# Mutating an antibody Fv against a bacterial monooxygenase

The target is a bacterial monooxygenase: MTRRVRVLVWHADLGAPEELLETYHQVSRKMAGTAGLLGNELLRSTTEPGTYVLISEWESLAAFRAWDVSDGHLVTVPLRRFRDPRRPGRPFDICEVDAAY

The starting Fv, with its heavy (HC) and light (LC) chains each numbered sequentially and residues without either label belonging to the target: VH: DVQLQESGPSLVKPSQTLSLTCSVTGDSSAIFDLSWIRKFPGNRLEYMGYVELNGNAVYNPSLKSRISITRDTSKNQYYLDLNSVTTEDTATYYCANDNFDYWGQGTLVTVSA VL: DIVLTQSPATLSVTPGNSVSLSCRASQSIYKFLHWYQQKSHESPRLLIKAANIRSSGIPSRFSGSGSGTDFTLSINSVETEDFGMYFCQQLFSLPYTFGGGTKLEIK

Here is the predicted structure of the unmutated complex.
Amino acid sequence: MTRRVRVLVWHADLGAPEELLETYHQVSRKMAGTAGLLGNELLRSTTEPGTYVLISEWESLAAFRAWDVSDGHLVTVPLRRFRDPRRPGRPFDICEVDAAY
Amino acid sequence: DVQLQESGPSLVKPSQTLSLTCSVTGDSSAIFDLSWIRKFPGNRLEYMGYVELNGNAVYNPSLKSRISITRDTSKNQYYLDLNSVTTEDTATYYCANDNFDYWGQGTLVTVSA
Amino acid sequence: DIVLTQSPATLSVTPGNSVSLSCRASQSIYKFLHWYQQKSHESPRLLIKAANIRSSGIPSRFSGSGSGTDFTLSINSVETEDFGMYFCQQLFSLPYTFGGGTKLEIK
């Protein structure tokens, strides 16, 4: 059984919200057409100011893993500086969609 | 918790390659991108570059022709090679994780004839 | 490269007094700045992340402030264990440069 995957990456704007948004757009344009990528969104937290979640959806865990180890992953490097420093260790999660309506 | 430890020769001759290893041990084989930083005599720190989990490396432009940072995932080890060293490369070398909250103890490398 | 200028180079203080250390960036780095303490024969210890966020296990007497180009590390009621070197580092643009350091020493 192949389940869709959602990857969540917590970001912080660190006083540069326009830079974060511009960087997100540049990276997302380069991601267009990536095999197995169903889409992505940049979410702004309404309860934790300056906090954002980049959520991407993939056809499968295998599709995400194949991209993650490929040269295509390098297009995301400009977003790296925005990873949320308030989340030590793991500012991301990789989830299979276990149920949906 | 995670522990980082640098290892390698403490003395290297000019024109040779300086090669260091950073070993990661402790809590559940933590996996992260890894940076190399060096501290010169006189307390000047220099960021050298990093390697990502996928093997891609990004270097300080001042070193780009001489530096290689790599990793071996099966050994949970990271490597620094600095080619064509001179006495100006004498420094204490550190490895650190991508959040800079874990640092190795540092290893002094002296470049001398 | 982004230059970070730390001042003063040396700061002498009697334990119990409070101090402020300065780091100035050559261009705006927003809040992309870390502060470190380094004692003799030790590795750097991360004190403050992203200008004003204390790292895990760091005493509340340490605090950071500032954004853009001017940053301050404050130590309220300095303790004898606080003497040593303090460095700032910018994380905005590669290479992630460091300041020249401030030595905090006993008066």

Every structure and every effect on binding here is a computed prediction, not a measurement.

## Trial 1: LC K49R

Q: Framework residue LC K49 hydrogen-bonds to the backbone of P85. Does LC K49R disrupt association with the target?

A: Yes, predicted association suffers. Arginine rests against P85 without the hydrogen bond, so positive charge alone seems insufficient.

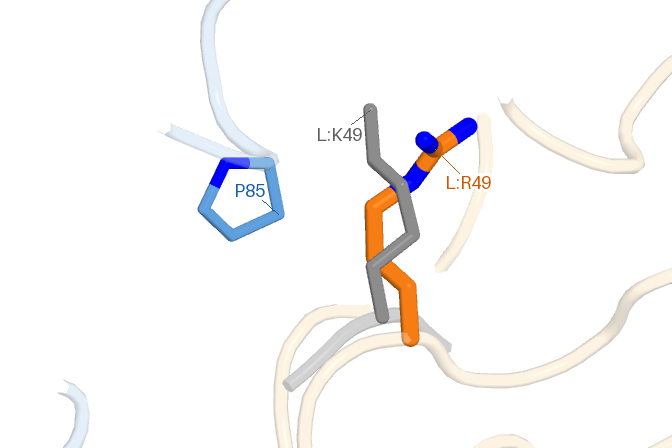
LC K49R beside P85, with the old side chain gray, the new one orange and target residues blue. In every panel, a dashed line is a polar contact in that particular model; only those that persist from model to model count as bonds in the text.

## Trial 2: LC K49S

Q: How does LC K49S, which shortens that same hydrogen-bond donor, change binding?

A: It erodes predicted binding, and we keep lysine. Serine only grazes P85. Both replacements lose the backbone bond, suggesting that lysine's reach and geometry suit it.

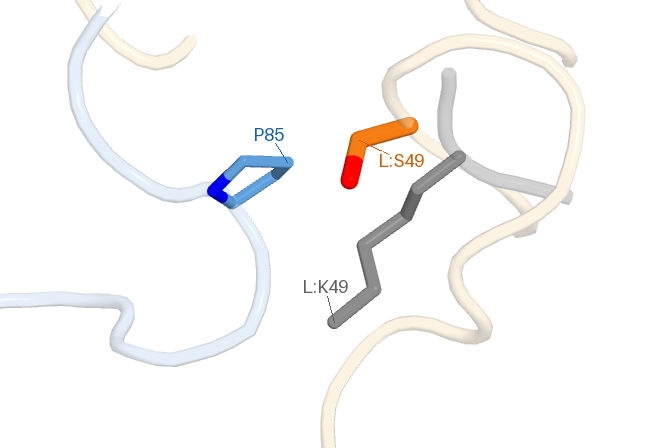
LC K49S beside P85.

## Trial 3: LC F32L and LC F92D

Q: LC F32 in CDR-L1 packs against L14, R81 and F82. LC F92 in CDR-L3 lies against R81, with a backbone hydrogen bond to it. Should we expect improvement from LC F32L with LC F92D?

A: No, expect a steep decline. No reliable bound arrangement emerges. Removing both rings around R81 may be costly, but we cannot apportion the blame.

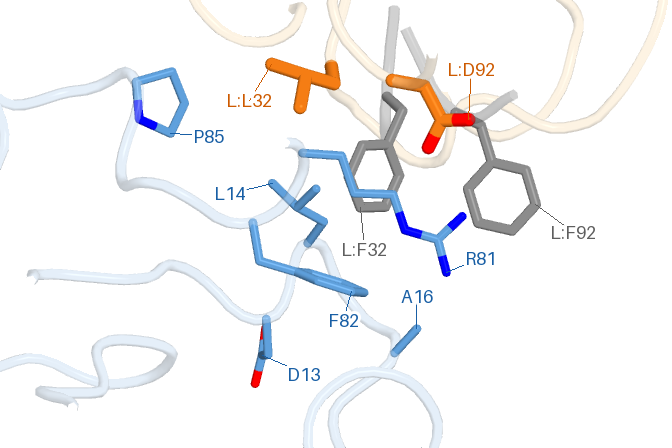
LC F32L and LC F92D near L14, R81 and F82.

## Trial 4: LC F32R and LC A50V

Q: LC A50 in CDR-L2 touches L14 and P85, and LC F32 also covers L14. Does LC F32R with LC A50V hold the target more firmly than the working design?

A: No, less firmly in the prediction. Arginine bonds to the backbones of A12, R81 and R83, valine reaches R86, and the HC gains contacts. However, the packing of position 32 against R81 disappears, as does the LC K49 bond. Extra contacts need not mean a better fit.

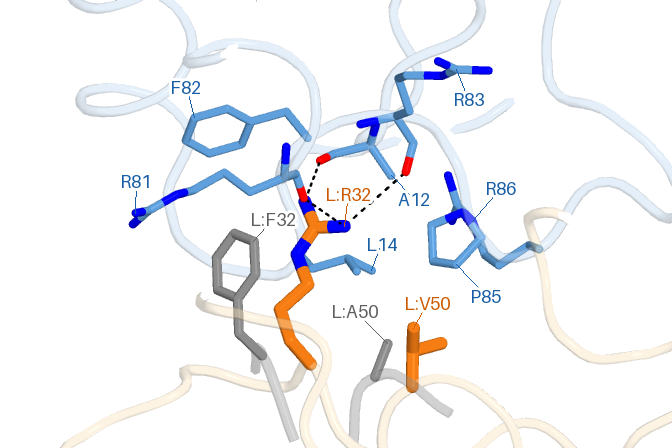
LC F32R and LC A50V near A12, L14, R81, R83 and R86.

## Trial 5: HC N99D and LC K31F

Q: HC N99 in CDR-H3 brushes P88 and G89. LC K31 in CDR-L1 rests on L14, and their backbones share a hydrogen bond. Do HC N99D and LC K31F disrupt association?

A: Yes, severely, by prediction. The complex is too uncertain to show whether the new charge, the bulky ring or both are responsible.

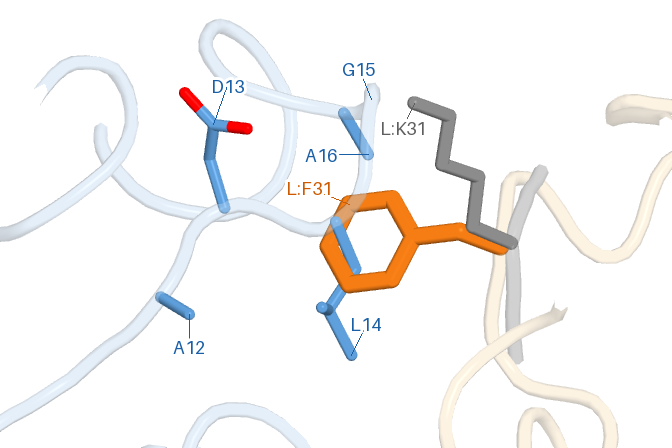
LC K31F, laid onto the earlier design's pose, near D13, L14 and G15.

## Trial 6: LC Y30E

Q: LC Y30 in CDR-L1 lies across G15, A16 and E19. What does LC Y30E do to binding?

A: It sharply erodes predicted binding, leaving no dependable pose. Glutamate gives up the broad ring and may also be repelled by E19.

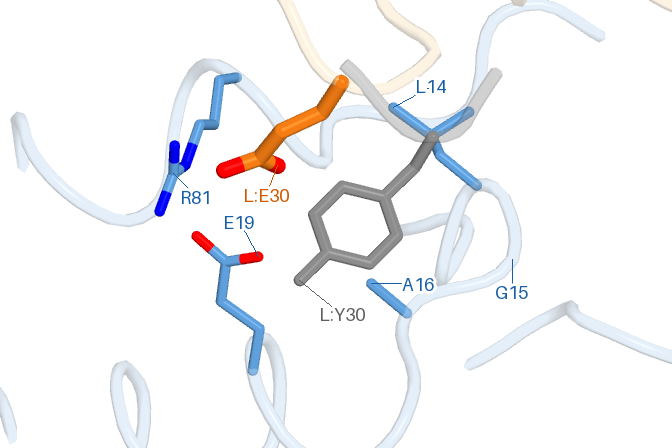
LC Y30E near G15, A16 and E19.

## Trial 7: LC Y30R and LC L91M

Q: LC Y30 neighbors the acidic E19, while LC L91 in CDR-L3 just skims R81. Should LC Y30R with LC L91M improve the binder?

A: No, expect a large decline, again without a trustworthy pose. An opposite charge near E19 is not enough in this pair, though methionine's part is unknown.

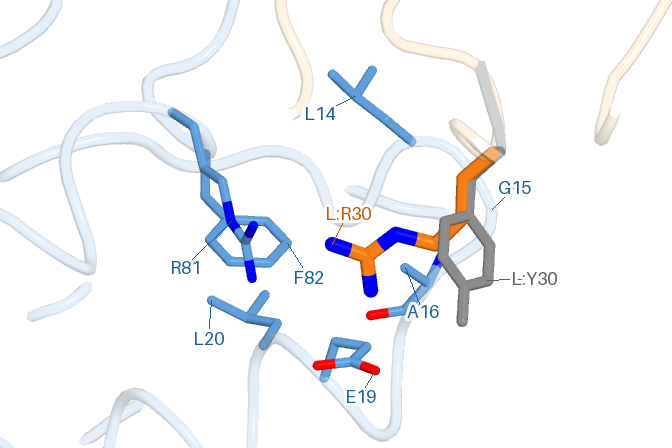
LC Y30R, laid onto the earlier design's pose, near G15, A16 and E19.

## Trial 8: HC Y50N and LC F92I

Q: HC Y50 in CDR-H2 packs against R80, and LC F92 against R81. Is the target held more firmly with HC Y50N and LC F92I?

A: No, far less firmly in the prediction, and the binder's placement is uncertain. Aromatic faces suit arginine's flat, charged end, which may explain the cost of removing both. Neither mutation is tested alone.

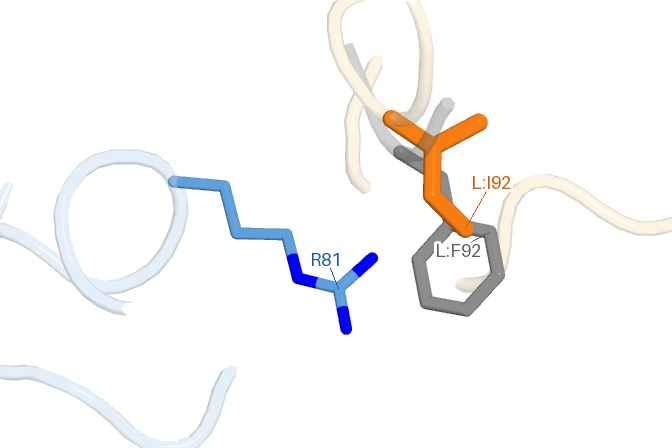
LC F92I beside R81.

## Trial 9: LC I53F

Q: LC I53 in CDR-L2 leans on R86. Does LC I53F disrupt association?

A: No, predicted association improves, and the mutation enters the working design. Phenylalanine keeps the R86 contact, plausibly offering arginine a broader face. Elsewhere, HC L53 meets target F92 and HC N99 bonds to the backbone of G89.

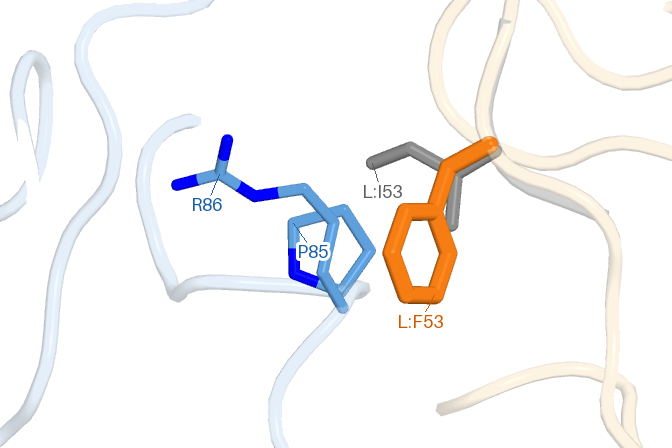
LC I53F near P85 and R86.

## Trial 10: LC K31L

Q: LC K31 holds L14 through packing and a backbone bond. How does LC K31L change binding?

A: It boosts predicted binding, so we carry it forward. Both interactions persist. Leucine is a natural hydrophobic partner for L14, but the unchanged contacts do not explain the gain.

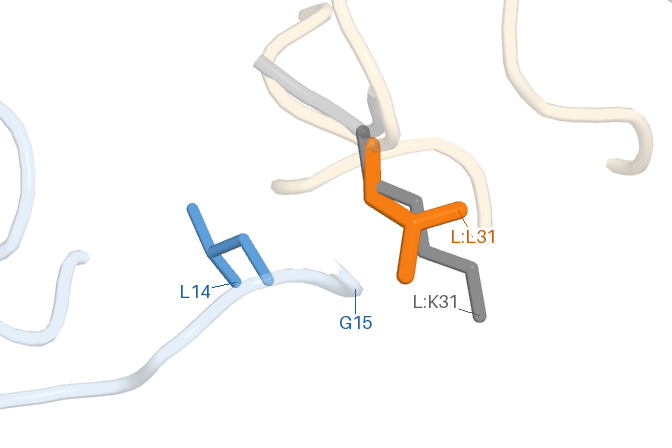
LC K31L beside L14 and G15.

## Trial 11: LC Y30V

Q: LC Y30 now covers G15 and A16 and hydrogen-bonds to E19. If we introduce LC Y30V, should we expect improvement?

A: No, expect a marked decline. Valine reaches only G15, and the neighboring LC L31 loses its backbone bond to L14. New contacts from HC N97 and HC N99 do not compensate. Valine is probably too small to span this patch.

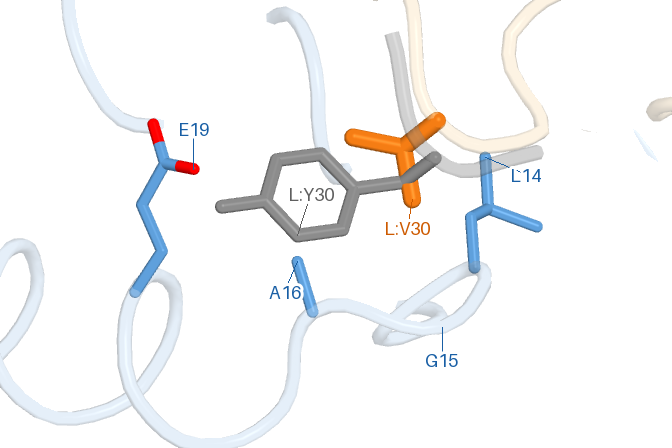
LC Y30V near L14, G15, A16 and E19.

## Trial 12: HC D33N

Q: HC D33 in CDR-H1 packs against R80 and forms salt bridges with R80 and R83. Does HC D33N give a firmer hold than the working design?

A: No, the predicted hold is weaker. Asparagine makes no lasting contact, HC Y50 leaves R80, and HC N54 loses its bond to D68. Since the shape hardly changes, the negative charge is probably what matters.

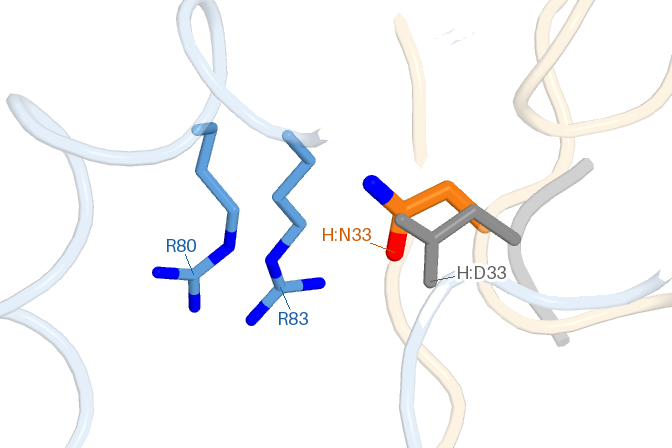
HC D33N near R80 and R83.

## Trial 13: HC F32Y and HC D98G

Q: HC F32 in CDR-H1 lies along G89, R90, P91 and target F92. HC D98 in CDR-H3 forms a salt bridge with R80. Do HC F32Y and HC D98G disrupt association?

A: No, they promote predicted association, and both join the working design. Tyrosine keeps R90, P91 and F92, while glycine has no consistent contact. The lost bridge may be dispensable because HC D33 and HC E52 also pair with R80. The contacts reveal no source for the gain, and neither mutation can take sole credit.

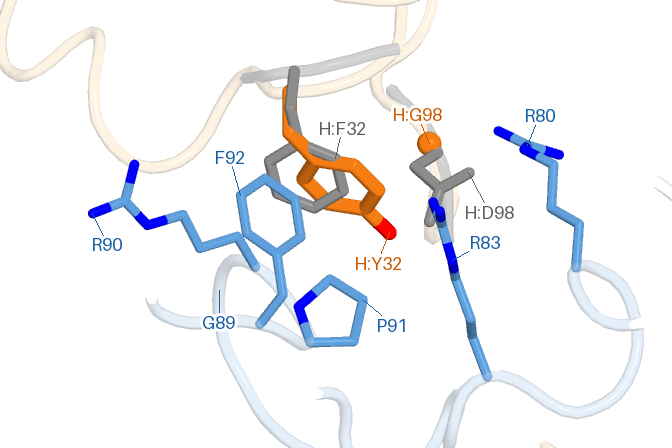
HC F32Y and HC D98G near R80, R90, P91 and target F92.

## Trial 14: LC L31R

Q: LC L31 sits against L14, bonded backbone to backbone. What does LC L31R do to binding?

A: It leaves predicted binding about as is, and leucine stays. Arginine preserves both interactions, although HC D33 loses its bridge to R83. A backbone bond can tolerate different side chains, and this result argues against charge removal as the reason leucine beats lysine.

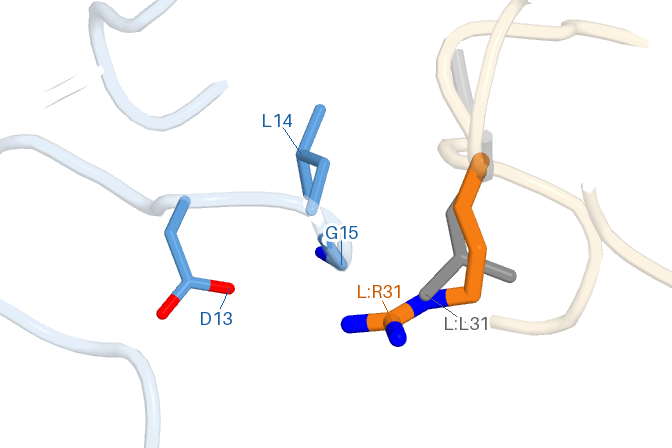
LC L31R near D13, L14 and G15.

## Trial 15: LC Y30V

Q: With the HC mutations in place, LC Y30 packs against G15, A16 and E19 and still bonds to E19. Should LC Y30V improve this working design?

A: No, again expect a steep decline. Valine touches only G15, and a new bond from HC Y50 to R80 does not make up for it. Every replacement tried here fares badly, suggesting that tyrosine's ring and hydroxyl suit this site.

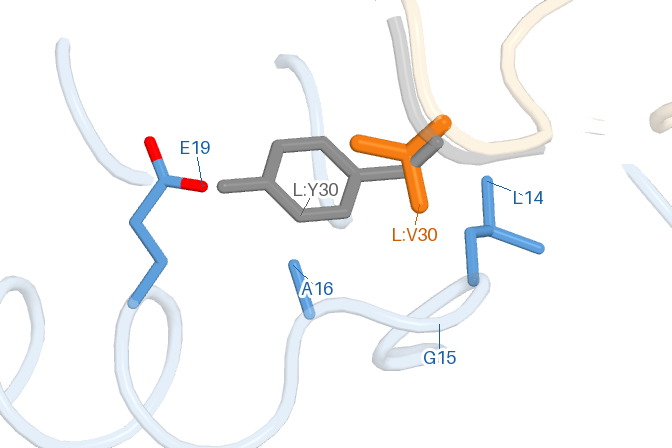
LC Y30V near G15, A16 and E19.

## Trial 16: LC F32Y

Q: LC F32 nestles among L14, R81 and F82. Does LC F32Y hold the target more firmly than the working design?

A: No, much less firmly in the prediction. Tyrosine retains only L14. HC Y50 bonds to R80 and HC N99 to the R87 backbone, but the bonds from HC N54 to D68 and LC K49 to P85 vanish. The site may be too snug for an added hydroxyl.

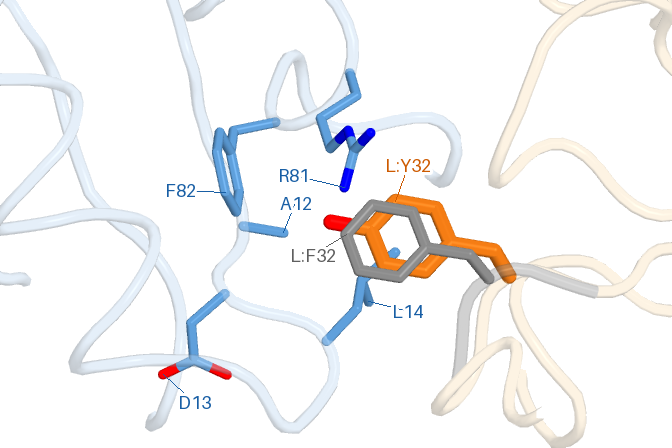
LC F32Y near L14, R81 and F82.

## The final design

The best design comes from trial 13 and carries HC F32Y, HC D98G, LC K31L and LC I53F. Its interface is confidently modelled, and its predicted binding is far better than the starting design's.

Its sequence is: VH: DVQLQESGPSLVKPSQTLSLTCSVTGDSSAIYDLSWIRKFPGNRLEYMGYVELNGNAVYNPSLKSRISITRDTSKNQYYLDLNSVTTEDTATYYCANGNFDYWGQGTLVTVSA VL: DIVLTQSPATLSVTPGNSVSLSCRASQSIYLFLHWYQQKSHESPRLLIKAANFRSSGIPSRFSGSGSGTDFTLSINSVETEDFGMYFCQQLFSLPYTFGGGTKLEIK

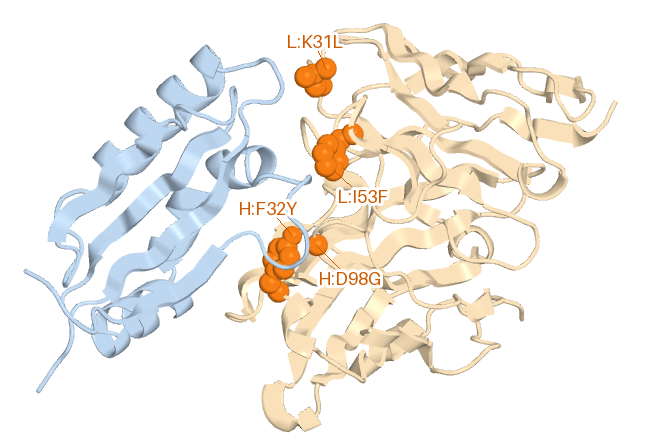
The whole final complex, with the target pale blue, the binder pale orange and side chains that differ from the start as orange spheres.

## What this target wants

On the LC, the predictions favor tyrosine at 30 across G15, A16 and E19, phenylalanine at 32 among L14, R81 and F82, and lysine at 49 for the P85 backbone. They prefer phenylalanine at 53 against R86, and leucine or arginine at 31, with the backbone bond to L14 intact.

On the HC, they favor a negative charge at 33 facing R80 and R83, and tyrosine at 32 together with glycine at 98. HC Y50 and LC F92 look worth keeping against R80 and R81, although they are changed only in pairs. HC E52, N54 and N56 also engage the stretch from D68 to R80, but go untested.

The predictions argue against shrinking or charging LC Y30, adding a hydroxyl to LC F32, replacing LC K49, neutralizing HC D33, or giving up these anchors for new hydrogen bonds elsewhere.